A protein surface that mixes hydrocarbon with charge poses a double problem: a partner must displace water from the nonpolar parts without leaving polar groups buried and unpaired. The Roadblock/LAMTOR2 domain-containing protein of a Nitrosopumilales archaeon offers such a surface, made of strands, a neighboring helix and their surrounding loops. Its partner here is a 65-residue minibinder with two helices.

Target sequence: MNMDPRVRFVGVLAKDAKLIEGGMRKEVSPLLPADKDDLFYLRIISHLKELKDLASTLGDLGYGFIKMAKISFVYLSLKDSRTLLVSMEPDVDPSFIIPTIRNYMVE

Starting binder: MRIEFTSEDLAELMDLLADLFDEVERGGGSPEAKRRAQRELRRGLARIAERARERARREEEEERQ

Predicted complex (target, then binder):
Amino acid sequence: MNMDPRVRFVGVLAKDAKLIEGGMRKEVSPLLPADKDDLFYLRIISHLKELKDLASTLGDLGYGFIKMAKISFVYLSLKDSRTLLVSMEPDVDPSFIIPTIRNYMVE
Amino acid sequence: MRIEFTSEDLAELMDLLADLFDEVERGGGSPEAKRRAQRELRRGLARIAERARERARREEEEERQ
Repeated sequence: MNMDPRVRFVGVLAKDAKLIEGGMRKEVSPLLPADKDDLFYLRIISHLKELKDLASTLGDLGYGFIKMAKISFVYLSLKDSRTLLVSMEPDVDPSFIIPTIRNYMVE
Repeated sequence: MRIEFTSEDLAELMDLLADLFDEVERGGGSPEAKRRAQRELRRGLARIAERARERARREEEEERQ
């Protein structure tokens, strides 16, 4: 069987945090029961929406990551107020790749 | 010109990132392993970005006709 893939989700979110393209990798074993896994990603998306709603006050969302014991997330702004969201296994600090991704995907 | 990424582009990015993290882990998180993994990531991202630009150019050409 495949090993659990290190990257579980890659998606592009609109200004209002709706998923435009991409999503969960189809072969991924859920970390949570099926109904709770969907709710978890909805909560991440809702959190990003709250941050984007503050952009008129705090400035545009830049980038960040959240590291948990069993999963990590990276988010970074793209052009036109879109956001790239990636979720992955937590064993690697992804901060060193953010400038590289921005150089090629934020134009 | 508006550059859009397709589901296929994002799937390729997913694989590139998975490969990168595999390489960094196998190298124990060393700076050298991170540099190698970043070089491979840059090559893959360049391919994705160039394809997206080509699509955008074709779409602009079609819209003008």

All complexes are computed models, and the binding outcomes drawn from them are predictions, not measurements. Each design adds replacements to the running best, initially the starting binder. Residues belong to the binder unless assigned to the target.

## Design 1: positions 2, 15 and 45

The p.Arg2Tyr/p.Asp15Trp/p.Leu45Met combination appears detrimental to predicted binding. Salt bridges from Arg2 to target Asp80 and from Asp15 to target Arg25 disappear. Tyr2 only grazes its old partner, Trp15 lies against target Asn2 and Met3, and Met45 keeps the leucine's contacts except for target Thr100. Lost charge pairing is a plausible cost, though it cannot be separated from the altered packing.

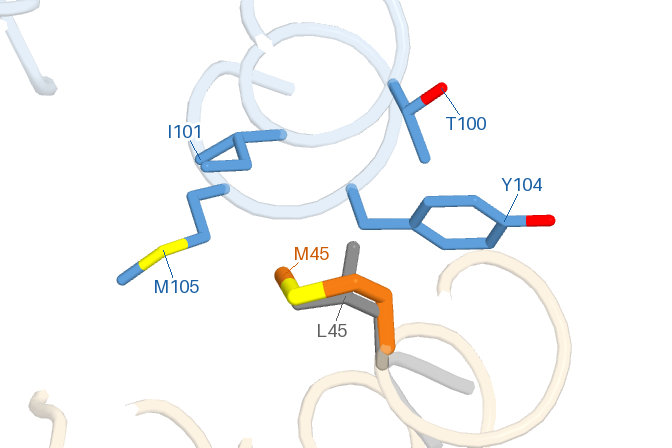
The p.Leu45Met replacement, old side chain gray and new orange, with target Thr100, Ile101, Tyr104 and Met105 in blue. Each close-up shows one of several predicted models, with close polar atoms joined by dashes; only those that persist from model to model count as bonds in the text.

## Design 2: positions 2, 5 and 46

Against the running best, p.Arg2Asp/p.Phe5Glu/p.Ala46Gln is predicted to make a far poorer binder. No reliable complex emerges, so only the old contacts offer clues. Arg2 pairs with target Asp80, which an aspartate could repel. Phe5 and Ala46 rest on target Met105 and Tyr104 respectively, where polar replacements would probably shed water for little return.

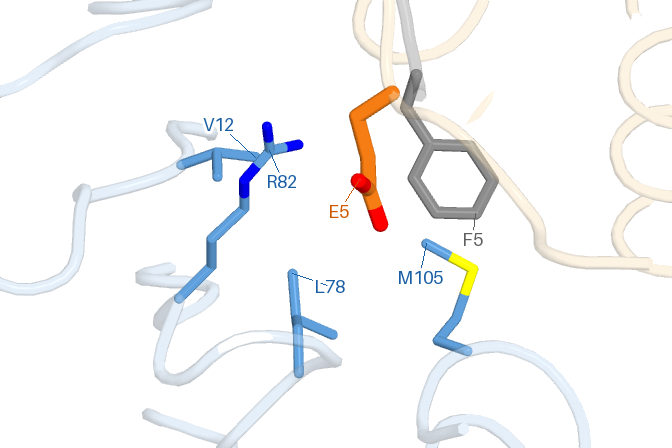
The p.Phe5Glu replacement with target Val12, Leu78, Arg82 and Met105.

## Design 3: positions 5 and 34

The mutant p.Phe5Gln/p.Lys34Val is classified, by prediction, as strongly affinity-reducing. Its placement on the target is uncertain. In the running best, Phe5 covers target Met105 and Lys34 lies along target Phe96. The recurrence of a polar residue at position 5 suggests a need for nonpolar bulk there, although neither design isolates that replacement.

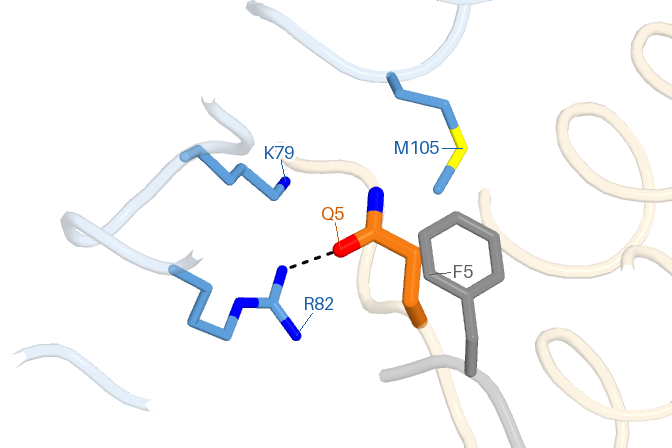
The p.Phe5Gln replacement with target Lys79, Arg82 and Met105.

## Design 4: positions 22, 31 and 34

The p.Asp22Ala/p.Pro31Glu/p.Lys34Arg variant's computed affinity probably stays level with the running best. Ala22 gives up packing and a salt bridge with target Arg6, Arg34 still rests on target Phe96, and position 31 makes no lasting contact in either form. Elsewhere, Leu10 gains target Gly22. The bridge seems dispensable, unless the other changes offset its loss. The starting binder is retained.

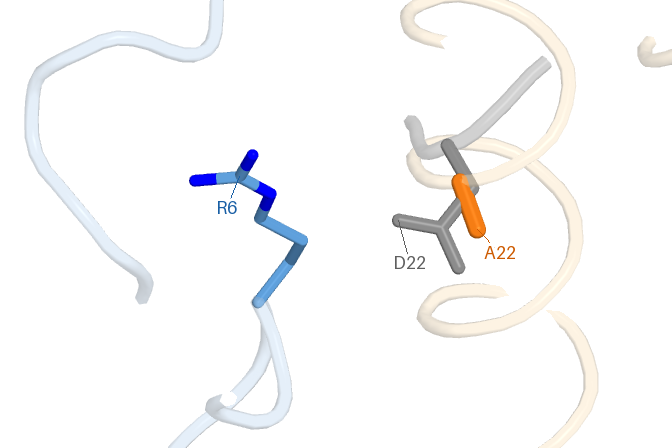
The p.Asp22Ala replacement with target Arg6.

## Design 5: positions 6, 15 and 45

After p.Thr6Arg/p.Asp15Arg/p.Leu45Asn, the binder is expected to hold the target far more loosely than the running best does. The new contacts cannot be assigned. Leu45 ordinarily sits among target Thr100, Ile101, Tyr104 and Met105, a largely nonpolar setting ill suited to an amide. Arg15 may also turn attraction to target Arg25 into repulsion, whereas Thr6 has only a glancing contact with target Glu21 to lose.

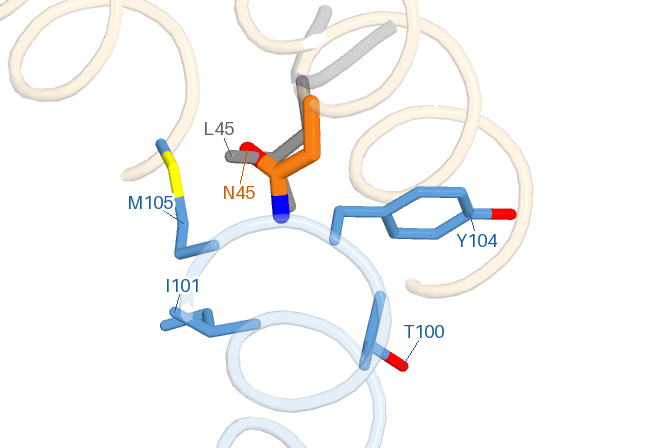
The p.Leu45Asn replacement with target Thr100, Ile101, Tyr104 and Met105.

## Design 6: positions 11, 38 and 42

The p.Ala11Asp/p.Gln38Glu/p.Arg42Lys combination appears inconsequential for predicted binding and is not kept. Glu38 still hydrogen-bonds to target Thr100 but loses its packing against target Phe96 and, lacking a side-chain donor, the bond to that residue's backbone. Lys42 lies against target Thr100 and Tyr104 as arginine does, and position 11 remains without a steady partner.

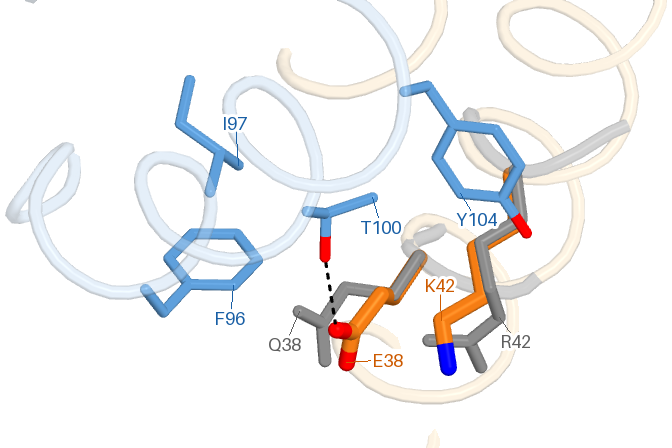
The p.Gln38Glu/p.Arg42Lys replacements with target Phe96, Ile97, Thr100 and Tyr104.

## Design 7: positions 3, 20 and 42

Against the running best, p.Ile3Met/p.Leu20Ala/p.Arg42Glu is predicted to make a better binder, and all three replacements carry forward. Where Ile3 scarcely reaches target Arg82, Met3 forms a backbone hydrogen bond with it and settles against target Met105 and Glu107. Ala20 keeps target Phe96 but releases target Ile97, which Leu17 now contacts. Glu42 preserves the arginine's packing.

Lys34 also gains a salt bridge to target Asp93, while Gln38 loses its bond to the target Phe96 backbone. Better anchoring of the binder's opening loop is one reasonable explanation for the net gain.

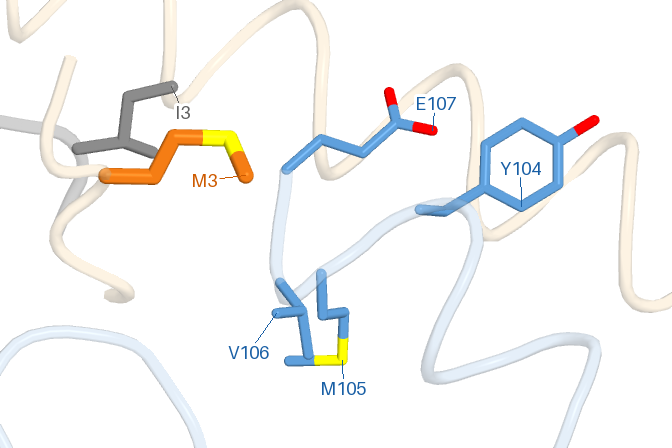
The p.Ile3Met replacement with target Tyr104, Met105, Val106 and Glu107.

## Design 8: positions 5 and 21

For the mutant p.Phe5Leu/p.Phe21Val, the computed classification is affinity-reducing. Leu5 still meets target Met105. Phe21, however, spans target Arg6, Val7, Met88, Val92, Pro94, Phe96 and Ile97, whereas Val21 reaches only target Pro90. Nearby binder residues pick up contacts, but the bridge from Lys34 to target Asp93 and some packing by Leu10 and Leu13 are lost. Valine probably underfills the space left by the ring.

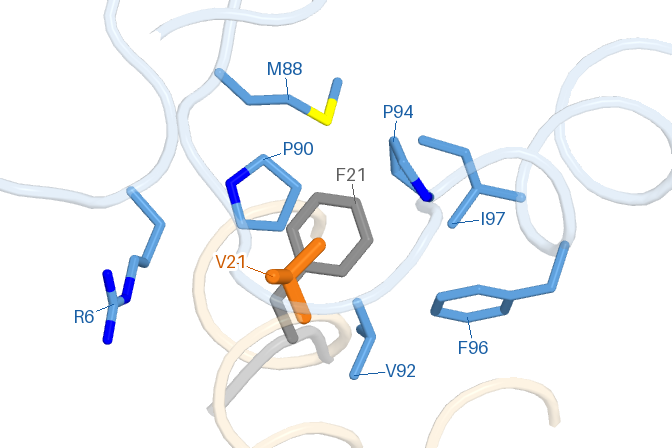
The p.Phe21Val replacement with target Arg6, Met88, Pro90, Val92, Pro94, Phe96 and Ile97.

## Design 9: positions 18 and 22

The p.Ala18Asn/p.Asp22Leu variant's modeled affinity probably rises above the running best, which it replaces. Ala18 hardly engages the target; Asn18 fits against target Asn2, Pro5, Arg6 and Val7 and hydrogen-bonds to the backbone of the last two. Leu22 exchanges a salt bridge with target Arg6 for packing. Leu17 gains target Ile101, and Ser7 loses a hydrogen bond to target Glu21. Exposed loop backbone suits a small polar partner, which may underlie the improvement.

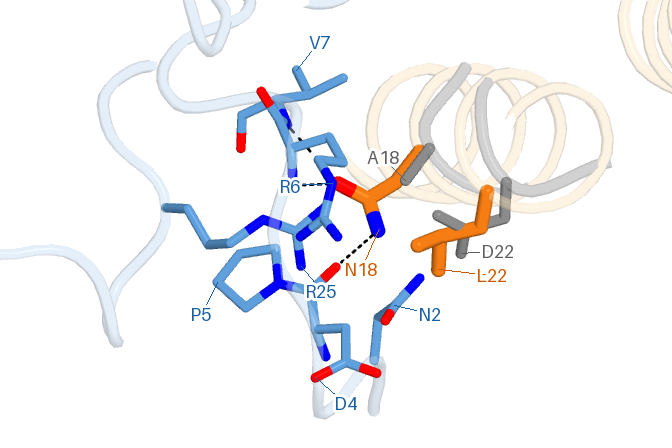
The p.Ala18Asn/p.Asp22Leu replacements with target Asn2, Pro5, Arg6, Val7 and Arg25.

## Design 10: positions 13, 21 and 37

After p.Leu13Ile/p.Phe21Lys/p.Ala37Lys, the predicted hold on the target is far looser than that of the running best. No dependable arrangement is found. Lys21 would bring charge into the mostly nonpolar pocket of Phe21, a likely penalty. Changing Leu13, which contacts target Val10, Leu84 and Met105, or enlarging Ala37 beside target Phe96 could add to it.

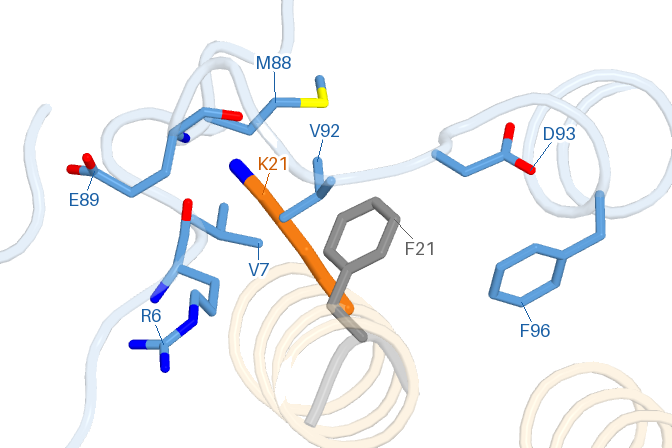
The p.Phe21Lys replacement, laid onto the earlier design's pose, with target Arg6, Val7, Met88, Val92 and Phe96.

## Design 11: positions 10, 19 and 46

The p.Leu10Trp/p.Asp19Tyr/p.Ala46Gly combination appears severely detrimental to modeled binding. Trp10 loses the leucine's contacts with target Gly11 and Gly22 and reaches target Leu84 and Met105 instead. Met3 loses both target Met105 and its backbone bond to target Arg82, suggesting that the indole crowds the binder's loop. Gly46 nearly abandons target Tyr104 and may weaken its own helix, while Tyr19 finds no stable contact.

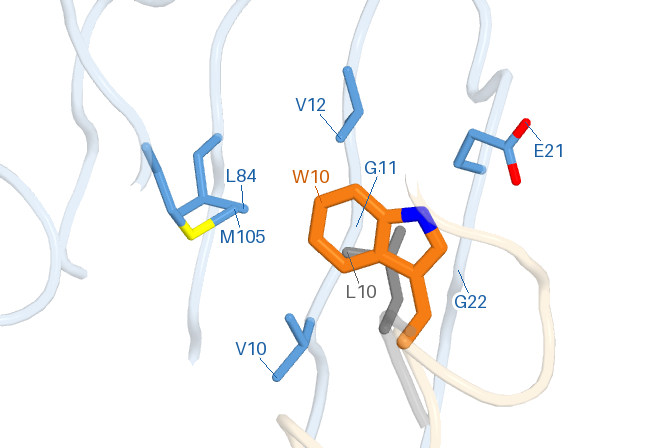
The p.Leu10Trp replacement with target Val10, Gly11, Val12, Glu21, Gly22, Leu84 and Met105.

## Design 12: positions 14, 37 and 49

Against the running best, p.Met14Tyr/p.Ala37Leu/p.Ala49Val is predicted to make a poorer binder. Tyr14 trades target Phe9 for target Arg8 and hydrogen-bonds to the target Val7 backbone. Leu37 and Val49 retain target Phe96 and Tyr104 respectively. Yet Met3 parts from target Met105 and Glu107, and Leu45 from target Met105. The larger side chains may shift the binder enough to outweigh the new bond.

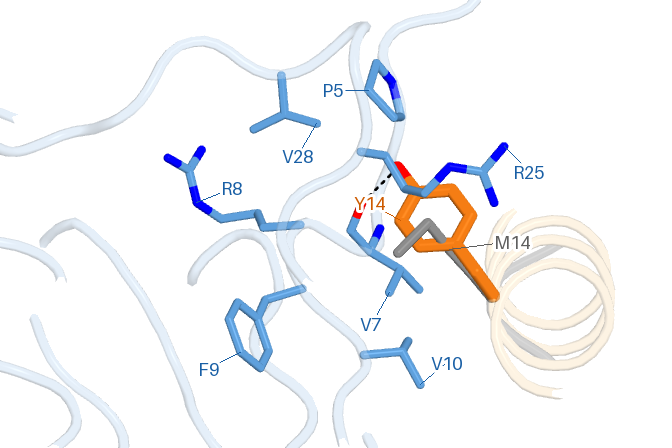
The p.Met14Tyr replacement with target Val7, Arg8, Phe9, Val10 and Arg25.

## Design 13: positions 10 and 20

Prediction classifies the mutant p.Leu10Val/p.Ala20Pro as strongly affinity-reducing. The shorter Val10 no longer reaches target Gly11 and Val12. Pro20 still touches target Phe96, but proline lacks the backbone hydrogen needed within a helix. Distortion could explain why Met3, Met14 and Leu17 lose target Glu107, Val7 and Ile97 respectively, although either replacement may contribute.

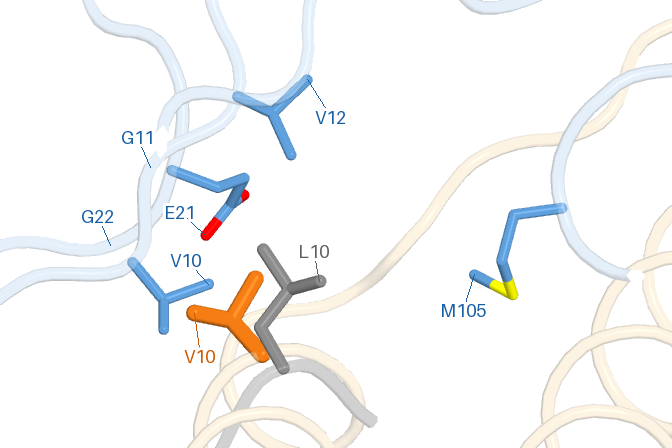
The p.Leu10Val replacement with target Val10, Gly11, Val12, Glu21 and Gly22.

## Design 14: positions 3, 13 and 42

The p.Met3Phe/p.Leu13Glu/p.Glu42Leu variant's computed affinity probably sinks far below the running best. The binder cannot be placed with confidence. Glu13 would put a carboxylate where leucine meets target Val10, Leu84 and Met105, none of which can balance its charge. That is the likeliest cause, though the loop contacts of Met3 and the packing of Glu42 may suffer too.

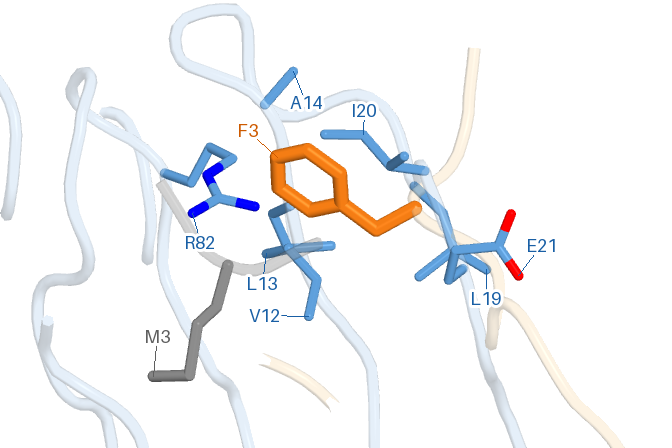
The p.Met3Phe replacement, laid onto the earlier design's pose, with target Val12, Leu19, Glu21 and Arg82.

## Design 15: positions 4, 14 and 18

After p.Glu4Asp/p.Met14Arg/p.Asn18Ser, the binder is expected to hold on about as tightly as the running best, which stays in place. Asp4 conserves the salt bridge to target Arg82. Ser18 gives up packing but keeps the bonds to the backbone of target Arg6 and Val7. Arg14 loses target Phe9 yet retains target Val7, Val10 and Arg25 despite the nearby like charge, its hydrocarbon stem perhaps standing in for methionine.

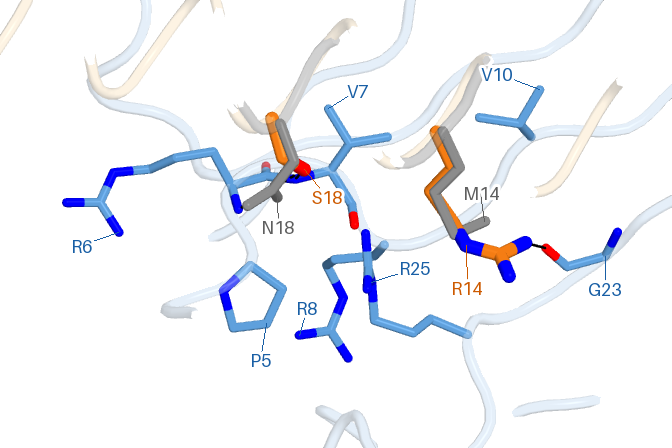
The p.Met14Arg/p.Asn18Ser replacements with target Arg6, Val7, Val10 and Arg25.

## Design 16: positions 11, 24 and 59

The p.Ala11Arg/p.Val24Ala/p.Glu59Arg combination appears beneficial to predicted binding and is kept. Neither position 11 nor 59 has a steady target contact before or after, and Ala24 touches target Phe96 as valine does. Elsewhere, Lys34 gains packing with target Phe96, Gln38 regains that residue's backbone, and Glu42 hydrogen-bonds to target Tyr104. Glu4 loses its bridge to target Arg82, and Phe21 loses target Met88. The replaced residues' own contacts do not explain the gain.

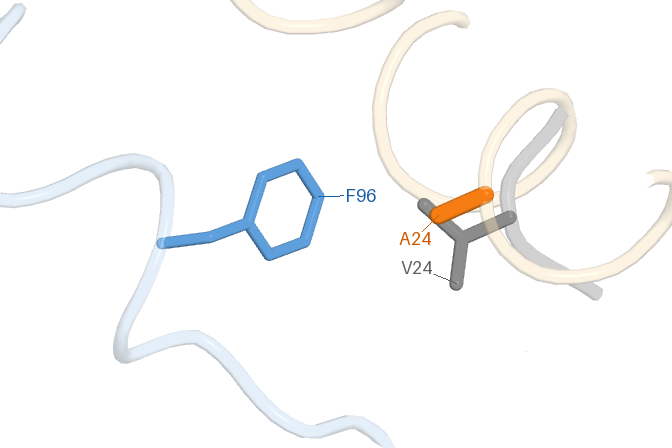
The p.Val24Ala replacement with target Phe96.

## The resulting interface

Design 16 is the overall best, with a confidently modeled interface and far better predicted binding than the start. It carries p.Ile3Met/p.Ala11Arg/p.Ala18Asn/p.Leu20Ala/p.Asp22Leu/p.Val24Ala/p.Arg42Glu/p.Glu59Arg.

Final binder: MRMEFTSEDLRELMDLLNDAFLEAERGGGSPEAKRRAQRELERGLARIAERARERARRREEEERQ

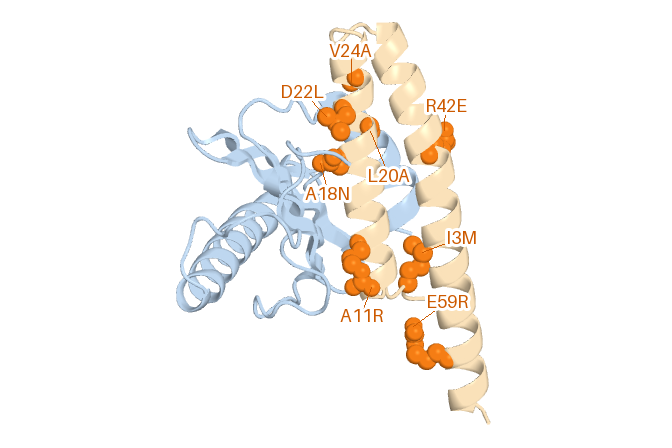
The whole final complex, target pale blue and binder pale orange, with side chains that differ from the start as orange spheres.

Because replacements arrive in groups, each positional preference is an inference. The predictions favor a fitted nonpolar core: Leu10, Leu13 and Leu17 over the target's strands, Phe21 in the pocket around target Val92 and Ile97, and Leu41 and Leu45 along the target's helix. Met3 and Phe5 extend this cover around target Met105.

At the rim, they favor a small hydrogen-bonding residue at position 18, asparagine or serine, facing the backbone of target Arg6 and Val7. Arg2 and Asp15 are worth keeping opposite target Asp80 and Arg25, whereas the salt bridges from positions 4 and 22 seem expendable. Alanine suffices at positions 20, 24 and 37 around target Phe96.

The predictions disfavor polar or charged side chains at positions 5, 13, 21 and 45, a small residue at 21, a larger or smaller one than leucine at 10, and proline or glycine within the contacting helices.